# Shaping an antibody interface against a CheY-subfamily protein

Target, a bacterial protein of the CheY subfamily: MYKVLVAEDSTVDAKYIESILKEGEYNIIFAKDGEETENLLKNENFDLIILDVVMPKKNGFQICREIKKNDKTKNIPVILVTSKKEEADKFWGKMQGADEYITKPFEPIDLLVAIKKCLKK

Starting binder, an antibody Fv: VH: QVQLQQSGPRLVRPSQTLSLTCAISGDSLTTEGAVWSWIRQSPSRGLEWLGRTYFVSKFVNDYAVSVKSRITVNPDTSRNQFTLQLNSVTPEDTALYYCARLYGTVEDGGLYFDYWGQGTLVTVSS VL: QSALTQPASVSGSPGQSITISCTGTSSDIGGYDEVSWYQQHPDKAPKVLLYEVSKRPSGVSSRFSGSKSGNTASLTISGLQAEDQADYHCSSLGDNFLMVFGGGTKLTVL

The predicted pose of the binder on its target:
């Protein structure tokens, strides 16, 4: 049973991600903004982080960078999922240490393949 | 090691186009994680980032809002150089111009300008 | 349009410690640890002293140290020497991953 943090401020998108993961071996914890995401990362351990870039209070690029610089969390895979789809956004997302980058809208298989790549290690 | 060699005119008339070239040796324009930048310096503004080019699947350019309507940065892979073109210059564009490489990787964790050209003082005057 | 605020000048005597501040916003210094400091002697290009707030590249003296609190980054130079007389520039990652600079600080060694 993998513990997964899903940081997403859109209820529709959060439910979409939940429905994709519902049949798998995942224990999902949700966060709706960057501050809640940071608090959960301080207080709990996760096997995977699915992180929307565009969120209130602290954006997902900032959070991804902090995850990858912190000794406690730097080895946790991070999947960025976002409406930001320009080549520049993908470049800078990888520069923040993201393991996978998925643009919205996405198919369930896109997320499931990314998760499998991240947890294979 | 990596060297950035600048060239171009030092005097430009108002309303004309400022054009500078930065030639790269010891590295490639397409090096993963490298961002090739133009920066200028004046007493009134200090260091001012102007624009950049970097390679993903193709070259991407980003420009400072203050000059966005007038600037072009052109990569040239065959000569391993990149140019700055600033149109419609005024005396306020008088500055010391630098090209520089911004570099960083996930493993480094840092982004900073590690190599700079020698600088070109460009005067915009009639 | 200066993104980051530095004092225009600071001064100190040989052997003292001095600190140069660099203040931004939650969108740059407060939001990212991509804070760098550059030393610039007259007629020379800037040279990096610190990156990622406090990390020193190889060859940079341990007399240069850095820190950050909230939206303010600080460069501290301990054991001040005559050759430290220079301009000092801070930079940070900002909105849209554009690097932004402070206005620069002239350090005078008395």
């Amino acid at each position: 049973m993998y513990k997964v943090l899903v940081a997403e401020d859109s209820t529709v998108d959060a439910k979409y991600i939940e429905s994709i993961l519902k049949e798998g071996e995942y224990n999902i914890i949700f966060a709706k903004d960057g501050e809640e995401t940071e608090n959960l990362l301080k207080n709990e351990n996760f096997d995977l982080i699915i992180l929307d870039v565009v969120m209130p209070k602290k954006n997902g690029f900032q959070i991804c960078r902090e995850i990858k610089k912190n000794d406690k969390t730097k080895n946790i895979p991070v999947i960025l999922v976002t409406s930001k789809k320009e080549e520049a956004d993908k470049f800078w997302g990888k520069m923040q240490g993201a393991d996978e980058y998925i643009t919205k809208p996405f198919e369930p298989i896109d997320l499931l393949v990314a998760i499998k790549k991240c947890l294979k290690k | 090691q990596v060297q950035l060699q600048q060239s171009g005119p030092r005097l430009v008339r108002p309303s004309q186009t400022l054009s500078l070239t930065c030639a790269i040796s010891g590295d490639s324009l397409t090096t993963e994680g490298a961002v090739w930048s133009w920066i200028r310096q004046s007493p009134s503004r200090g260091l001012e980032w102007l624009g950049r080019t970097y390679f993903v699947s193709k070259f991407v350019n980003d420009y400072a809002v203050s000059v966005k309507s007038r600037i072009t940065v052109n990569p040239d892979t065959s000569r391993n150089q990149f140019t700055l073109q600033l149109n419609s210059v005024t005396p306020e564009d008088t500055a010391l111009y630098y090209c520089a490489r911004l570099y960083g990787t996930v493993e480094d964790g840092g982004l900073y300008f590690d190599y700079w050209g020698q600088g070109t003082l460009v005067t915009v005057s009639s | 349009q200066s993104a980051l605020t530095q004092p225009a000048s600071v001064s100190g005597s040989p052997g003292q410690s001095i600190t140069i501040s660099c203040t931004g916003t939650s969108s740059d210094i407060g939001g990212y640890d991509e804070v760098s400091w550059y030393q610039q002697h007259p007629d020379k290009a800037p040279k990096v002293l610190l990156y990622e707030v406090s990390k020193r590249p190889s060859g940079v003296s341990s007399r240069f140290s850095g820190s950050k609190s909230g939206n303010t980054a600080s460069l501290t130079i301990s054991g001040l020497q005559a050759e430290d007389q220079a301009d000092y520039h801070c930079s940070s990652l900002g909105d849209n991953f554009l690097m932004v600079f402070g206005g620069g600080t002239k350090l005078t060694v008395l």

The site lies on the target's helices. Target F61, F91, W92 and M95 offer aromatic and nonpolar surface, while target Q62 and Q96 and the positively charged R65 and K69 offer polar partners. At the start, the heavy chain covers target F91 and W92 and extends its CDR-H3 loop toward R65 and K69. The light chain meets that charged pair with glutamates and sets aromatic rings against target F61, Q62 and W92.

Binder residues are marked heavy or light and are numbered sequentially along each chain, not by an antibody scheme. Each design is made from, and compared with, the template, meaning the best design so far. All structures and outcomes here are computed predictions, plausible but untested by experiment.

## CDR-H3 and its neighbouring loops

Up, down, or flat: binding after heavy V106→Q?

Prediction: Flat. The valine in CDR-H3 rests against target G97, whereas the longer, polar glutamine finds no lasting partner. The backbone hydrogen bond from heavy G109 to target K69 also disappears. Neither contact seems essential, and the template stays as it is.

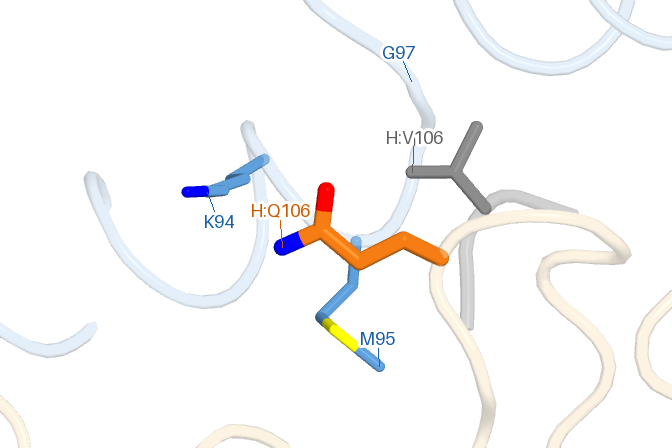
Heavy V106→Q near target K94, M95 and G97, with the old side chain in gray, the new one in orange and target residues in blue. Throughout, dashed lines are the polar contacts of just the one model drawn; the discussion ignores those that don't recur across predictions.

Can I order heavy G109→A with light L93→P without worrying about losing binding?

Prediction: Yes, binding should hold steady. Heavy G109 hydrogen-bonds through its backbone to target R65 and K69, which the alanine only grazes. In CDR-L3, proline gives up the leucine's faint contact with target Q96. Meanwhile, heavy V106 settles against target K68 and K69, and the light G31 backbone bonds to target Q62. These gains may offset the losses, and neither edit is kept.

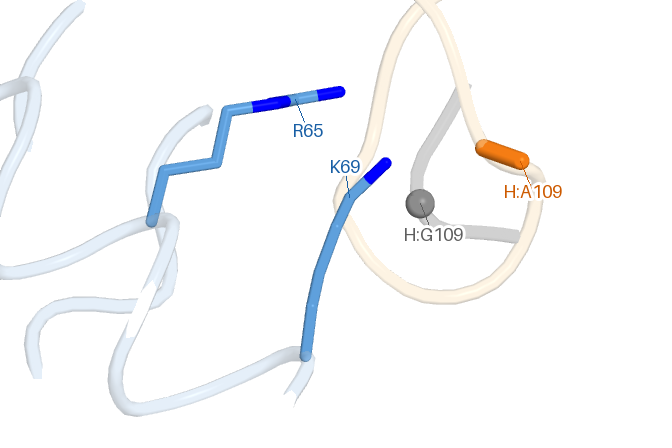
Heavy G109→A beside target R65 and K69.

Say we engineer heavy F55→N and heavy G110→P into the binder. Gain, loss, or no real change in binding?

Prediction: Loss. Heavy F55 in CDR-H2 brushes target F91, and heavy G110 in CDR-H3 brushes target R65. Neither replacement holds a contact, and heavy G109 loses its backbone bond to target K69, although heavy V56 gains contact with target E87. Proline may restrict a loop that needs glycine's freedom, or the lost ring may have supported CDR-H2, but the effects cannot be separated. Both edits are dropped.

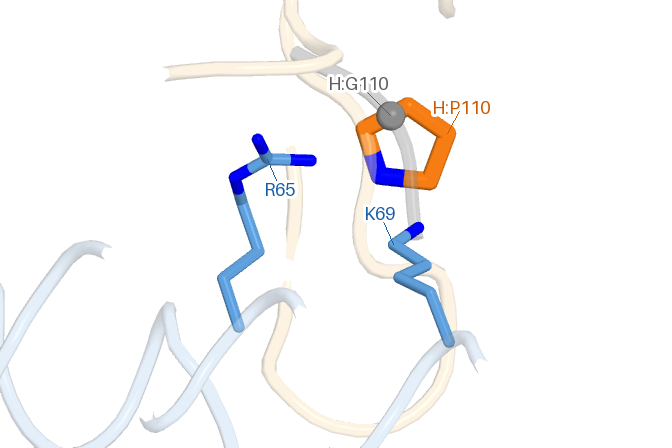
Heavy G110→P beside target R65 and K69.

How does the heavy G109→L design stack up against the template on binding?

Prediction: Ahead of it. Leucine keeps the backbone hydrogen bond to target R65, loses the one to K69, and lays its side chain against target K68. Lysine has a long hydrocarbon stem beneath its charge, so a nonpolar partner can plausibly bury surface that glycine cannot. This design becomes the template.

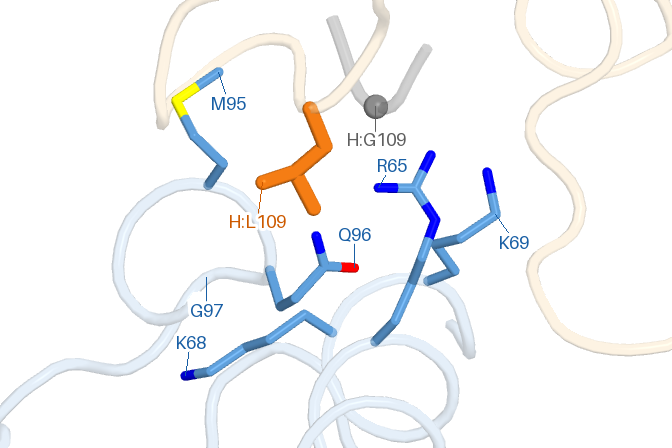
Heavy G109→L among target R65, K68, K69, M95, Q96 and G97.

## CDR-L1 and CDR-H1

Is binding up, down, or flat after light Y32→W?

Prediction: Up. The tyrosine in CDR-L1 leans on target Q62, while tryptophan spans target F61, Q62 and R65. Its larger ring system probably helps by covering an aromatic neighbour along with the glutamine and arginine, both of which can lie against a flat ring. Elsewhere, heavy L109 gains contact with target Q96, and light E52 no longer presses against target K69. The edit joins the template.

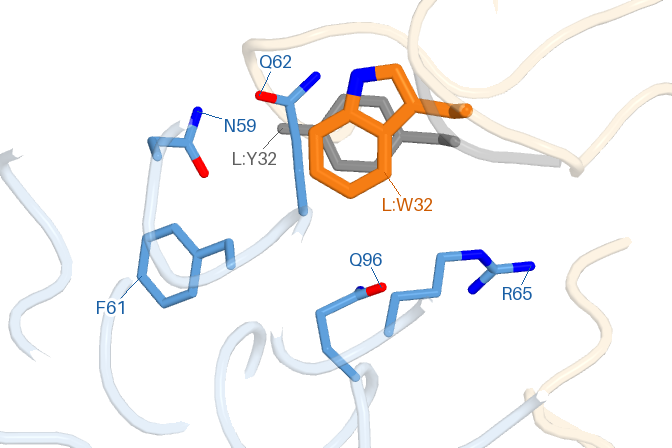
Light Y32→W with target N59, F61, Q62, R65 and Q96.

Can I order heavy V35→L together with light E34→Y and expect not to lose binding?

Prediction: Yes, binding should improve. In CDR-H1, leucine retains the valine's contact with target W92 but lets go of F91. In CDR-L1, the glutamate's salt bridge to target R65 gives way to a tyrosine that lies against target R65 and Q96 and hydrogen-bonds to both. Light D33 takes up a salt bridge with that arginine, so its charge still has a partner.

The surroundings shift too. Light W32 reaches target Q96, and light K55 comes near the like charge of target K69. Heavy Y54 loses its packing against target W92, heavy S57 its hydrogen bond to target E87, and heavy L109 its contact with target Q96. The tyrosine's network is a tempting explanation, but neither edit is tested alone. Both enter the template.

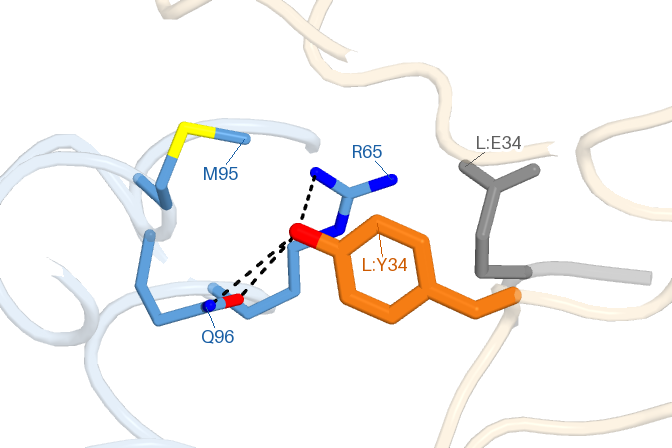
Light E34→Y with target R65, M95 and Q96.

## Around target M95, K69 and Q62

Suppose we build heavy T105→L into the binder. Gain, loss, or no real change in binding?

Prediction: No real change. Threonine and leucine alike only skim target M95 from this CDR-H3 position. Leucine can suit methionine well, but its extra nonpolar surface apparently finds too little to cover here. The template keeps threonine.

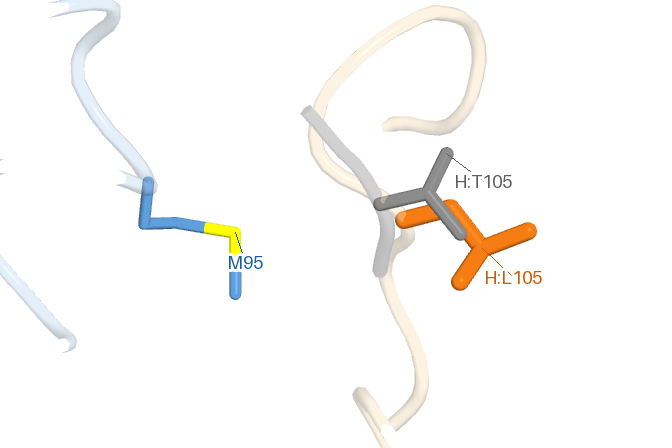
Heavy T105→L near target M95.

How does light K55→Q compare with the template on binding?

Prediction: Roughly level. The lysine in CDR-L2 sits near target K69, positive beside positive. Neutral glutamine removes that pairing and makes no stable contact of its own. The repulsion is probably mild, perhaps because water screens the flexible side chains. The edit is not carried forward.

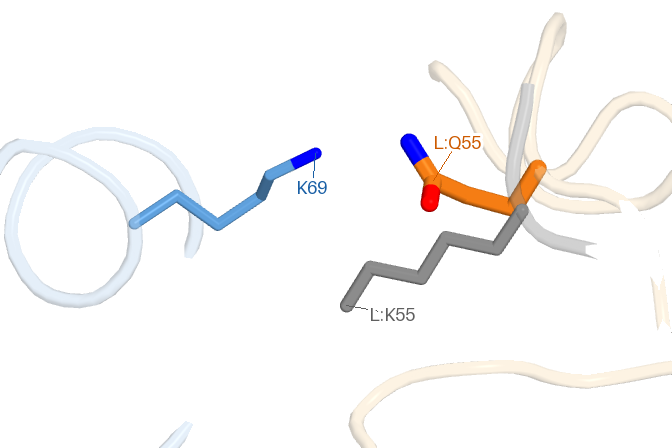
Light K55→Q near target K69.

Up, down, or flat: where does heavy G104→S leave binding?

Prediction: Flat. Serine in CDR-H3 fits against target M95, which the glycine hardly reaches, while the light G31 backbone loses a hydrogen bond to target Q62. The changes may cancel, or both may be minor. The template is unchanged.

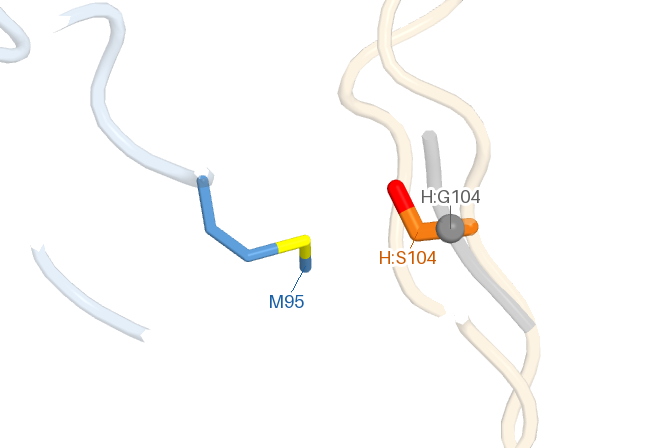
Heavy G104→S near target M95.

Can I order light S26→T without putting binding at risk?

Prediction: Yes, binding should stay about the same. The serine in CDR-L1 has only a glancing contact with target Q62, and threonine has none that persists. This position seems too peripheral for an added methyl group to matter, and serine stays.

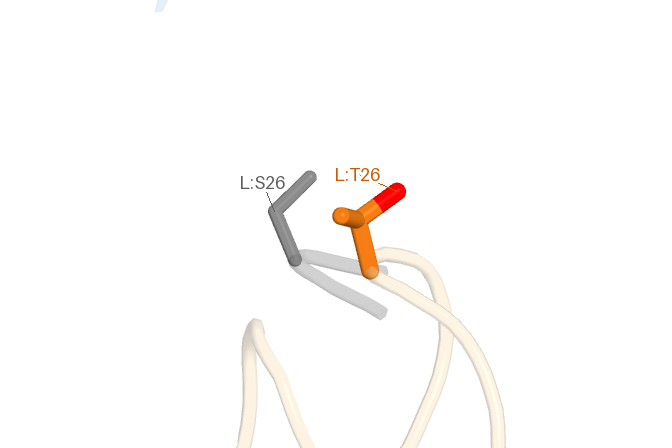
Light S26→T, with no target residue close enough to be drawn.

## CDR-H2 and the CDR3 loops

Say we introduce heavy V56→N. Does binding show a gain, a loss, or no real change?

Prediction: Loss, and a large one. The valine in CDR-H2 nestles against target E87 and F91. Asparagine still meets target F91 and hydrogen-bonds to the E87 backbone, but heavy R52 loses its contact with target W92. A likely reading is that the new bond cannot repay the cost of stripping water from an amide and loosening the nearby packing. The template keeps valine.

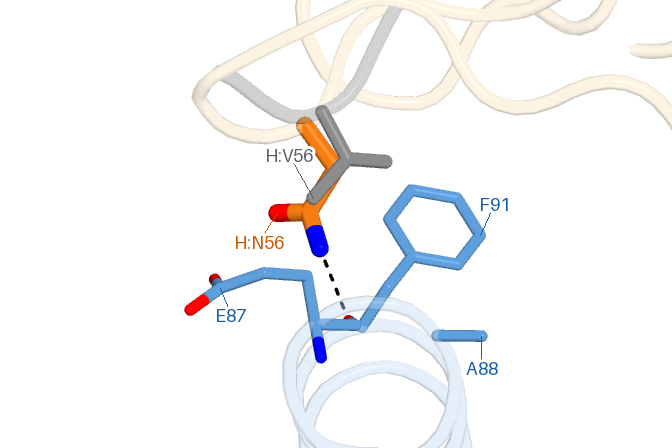
Heavy V56→N with target E87, A88 and F91.

Where does the heavy L109→P design stand against the template on binding?

Prediction: Ahead of it. In the template, leucine lies against target K69 and bonds through its backbone to target R65. Proline only brushes target R65 and M95, and the light G31 backbone bond to target Q62 is lost as well, so the contacts do not explain the gain. Proline may hold CDR-H3 in a useful shape. Since leucine also improves on glycine, while alanine in a paired edit does not, the loop's precise conformation may matter more than any one contact. Proline enters the template.

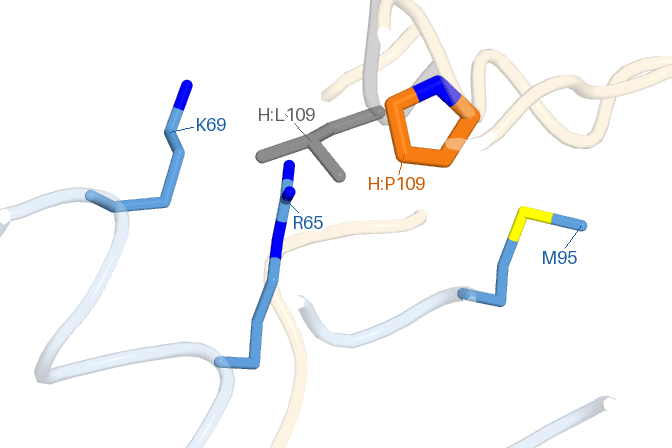
Heavy L109→P with target R65, K69 and M95.

After heavy Y54→S, is binding up, down, or flat?

Prediction: Down. The tyrosine in CDR-H2 sets its ring against target F91 and hydrogen-bonds to target W92. Serine also has a hydroxyl but appears too short for either role. New contacts form between heavy V56 and target A88, heavy V106 and target F91, and light L93 and target W92, seemingly without making up the difference. Tyrosine stays.

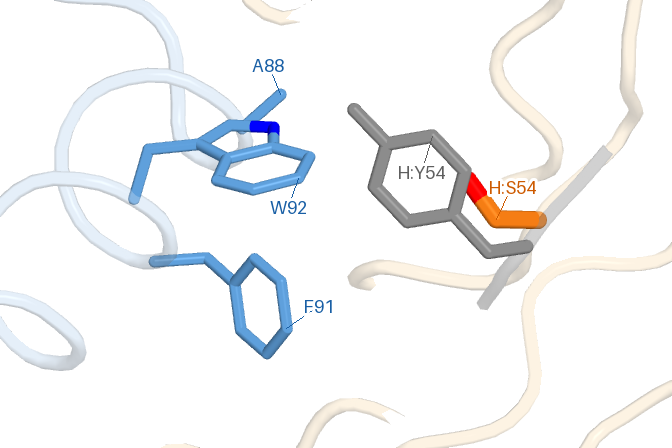
Heavy Y54→S with target A88, F91 and W92.

Can I order light F97→Y without worrying about losing binding?

Prediction: No, binding likely drops sharply. The phenylalanine in CDR-L3 sits against target F61 and W92. Tyrosine keeps both, reaches target A88 and D89, and hydrogen-bonds to D89. However, light W32 loses contact with target Q62 and Q96, and light D33 loses its salt bridge to target R65.

Other contacts appear, from heavy S57 and heavy K58 to target E87 and from light L93 to target W92. Accommodating the hydroxyl may therefore shift the binder toward target E87 at the expense of CDR-L1. The edit is dropped.

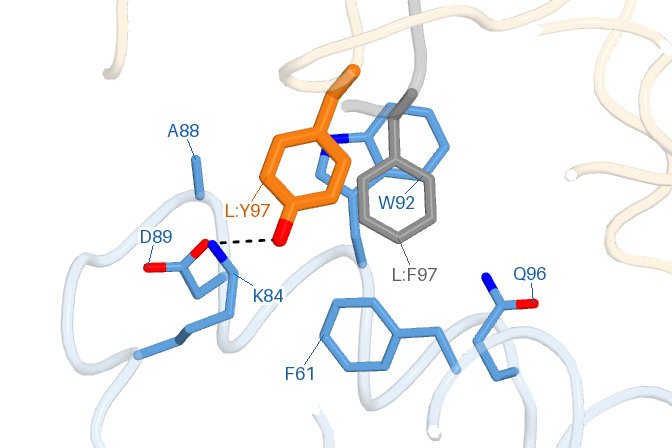
Light F97→Y with target F61, K84, A88, D89, W92 and Q96.

## The whole interface

The best design overall carries heavy V35→L, heavy G109→P (by way of leucine), light Y32→W and light E34→Y. It is predicted to bind far better than the starting Fv, and its interface is modelled with confidence.

Final sequence: VH: QVQLQQSGPRLVRPSQTLSLTCAISGDSLTTEGALWSWIRQSPSRGLEWLGRTYFVSKFVNDYAVSVKSRITVNPDTSRNQFTLQLNSVTPEDTALYYCARLYGTVEDPGLYFDYWGQGTLVTVSS VL: QSALTQPASVSGSPGQSITISCTGTSSDIGGWDYVSWYQQHPDKAPKVLLYEVSKRPSGVSSRFSGSKSGNTASLTISGLQAEDQADYHCSSLGDNFLMVFGGGTKLTVL

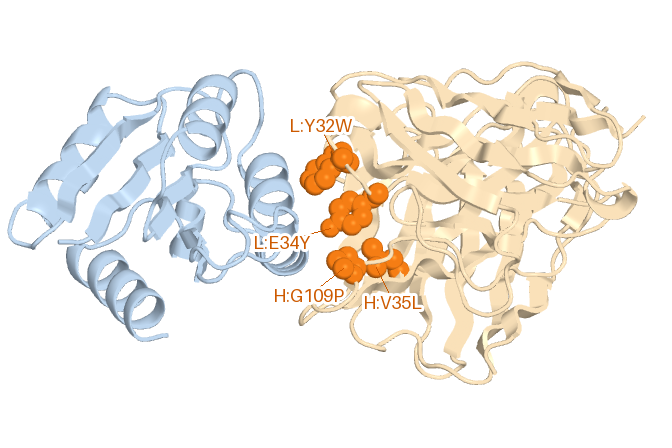
The whole final complex, with the target in pale blue, the binder in pale orange and side chains that differ from the start as orange spheres.

## What this target wants from a binder

Around target F61, F91 and W92, the predictions favor aromatic and nonpolar cover. That means tyrosine at heavy 54 for its ring and hydrogen bond, compact valine at heavy 56, and phenylalanine at light 97. Heavy L35, R52 and L111 gather around target W92, and heavy V60 covers target A88.

Around target Q62, R65 and Q96, they favor large rings with acidic neighbours. Tryptophan is preferred to tyrosine at light 32, and tyrosine at light 34 is favored in combination with leucine at heavy 35. Light D33 and E52 supply salt bridges to target R65 and K69. At heavy 109, proline fares best of the residues tried, possibly through loop shape.

The predictions argue against polar replacements at heavy 56 and light 97, even ones that add a hydrogen bond, against shrinking heavy Y54, and against combining heavy F55→N with heavy G110→P. They show little to gain from the edits tried at heavy 104, 105 and 106 or at light 26 and 55.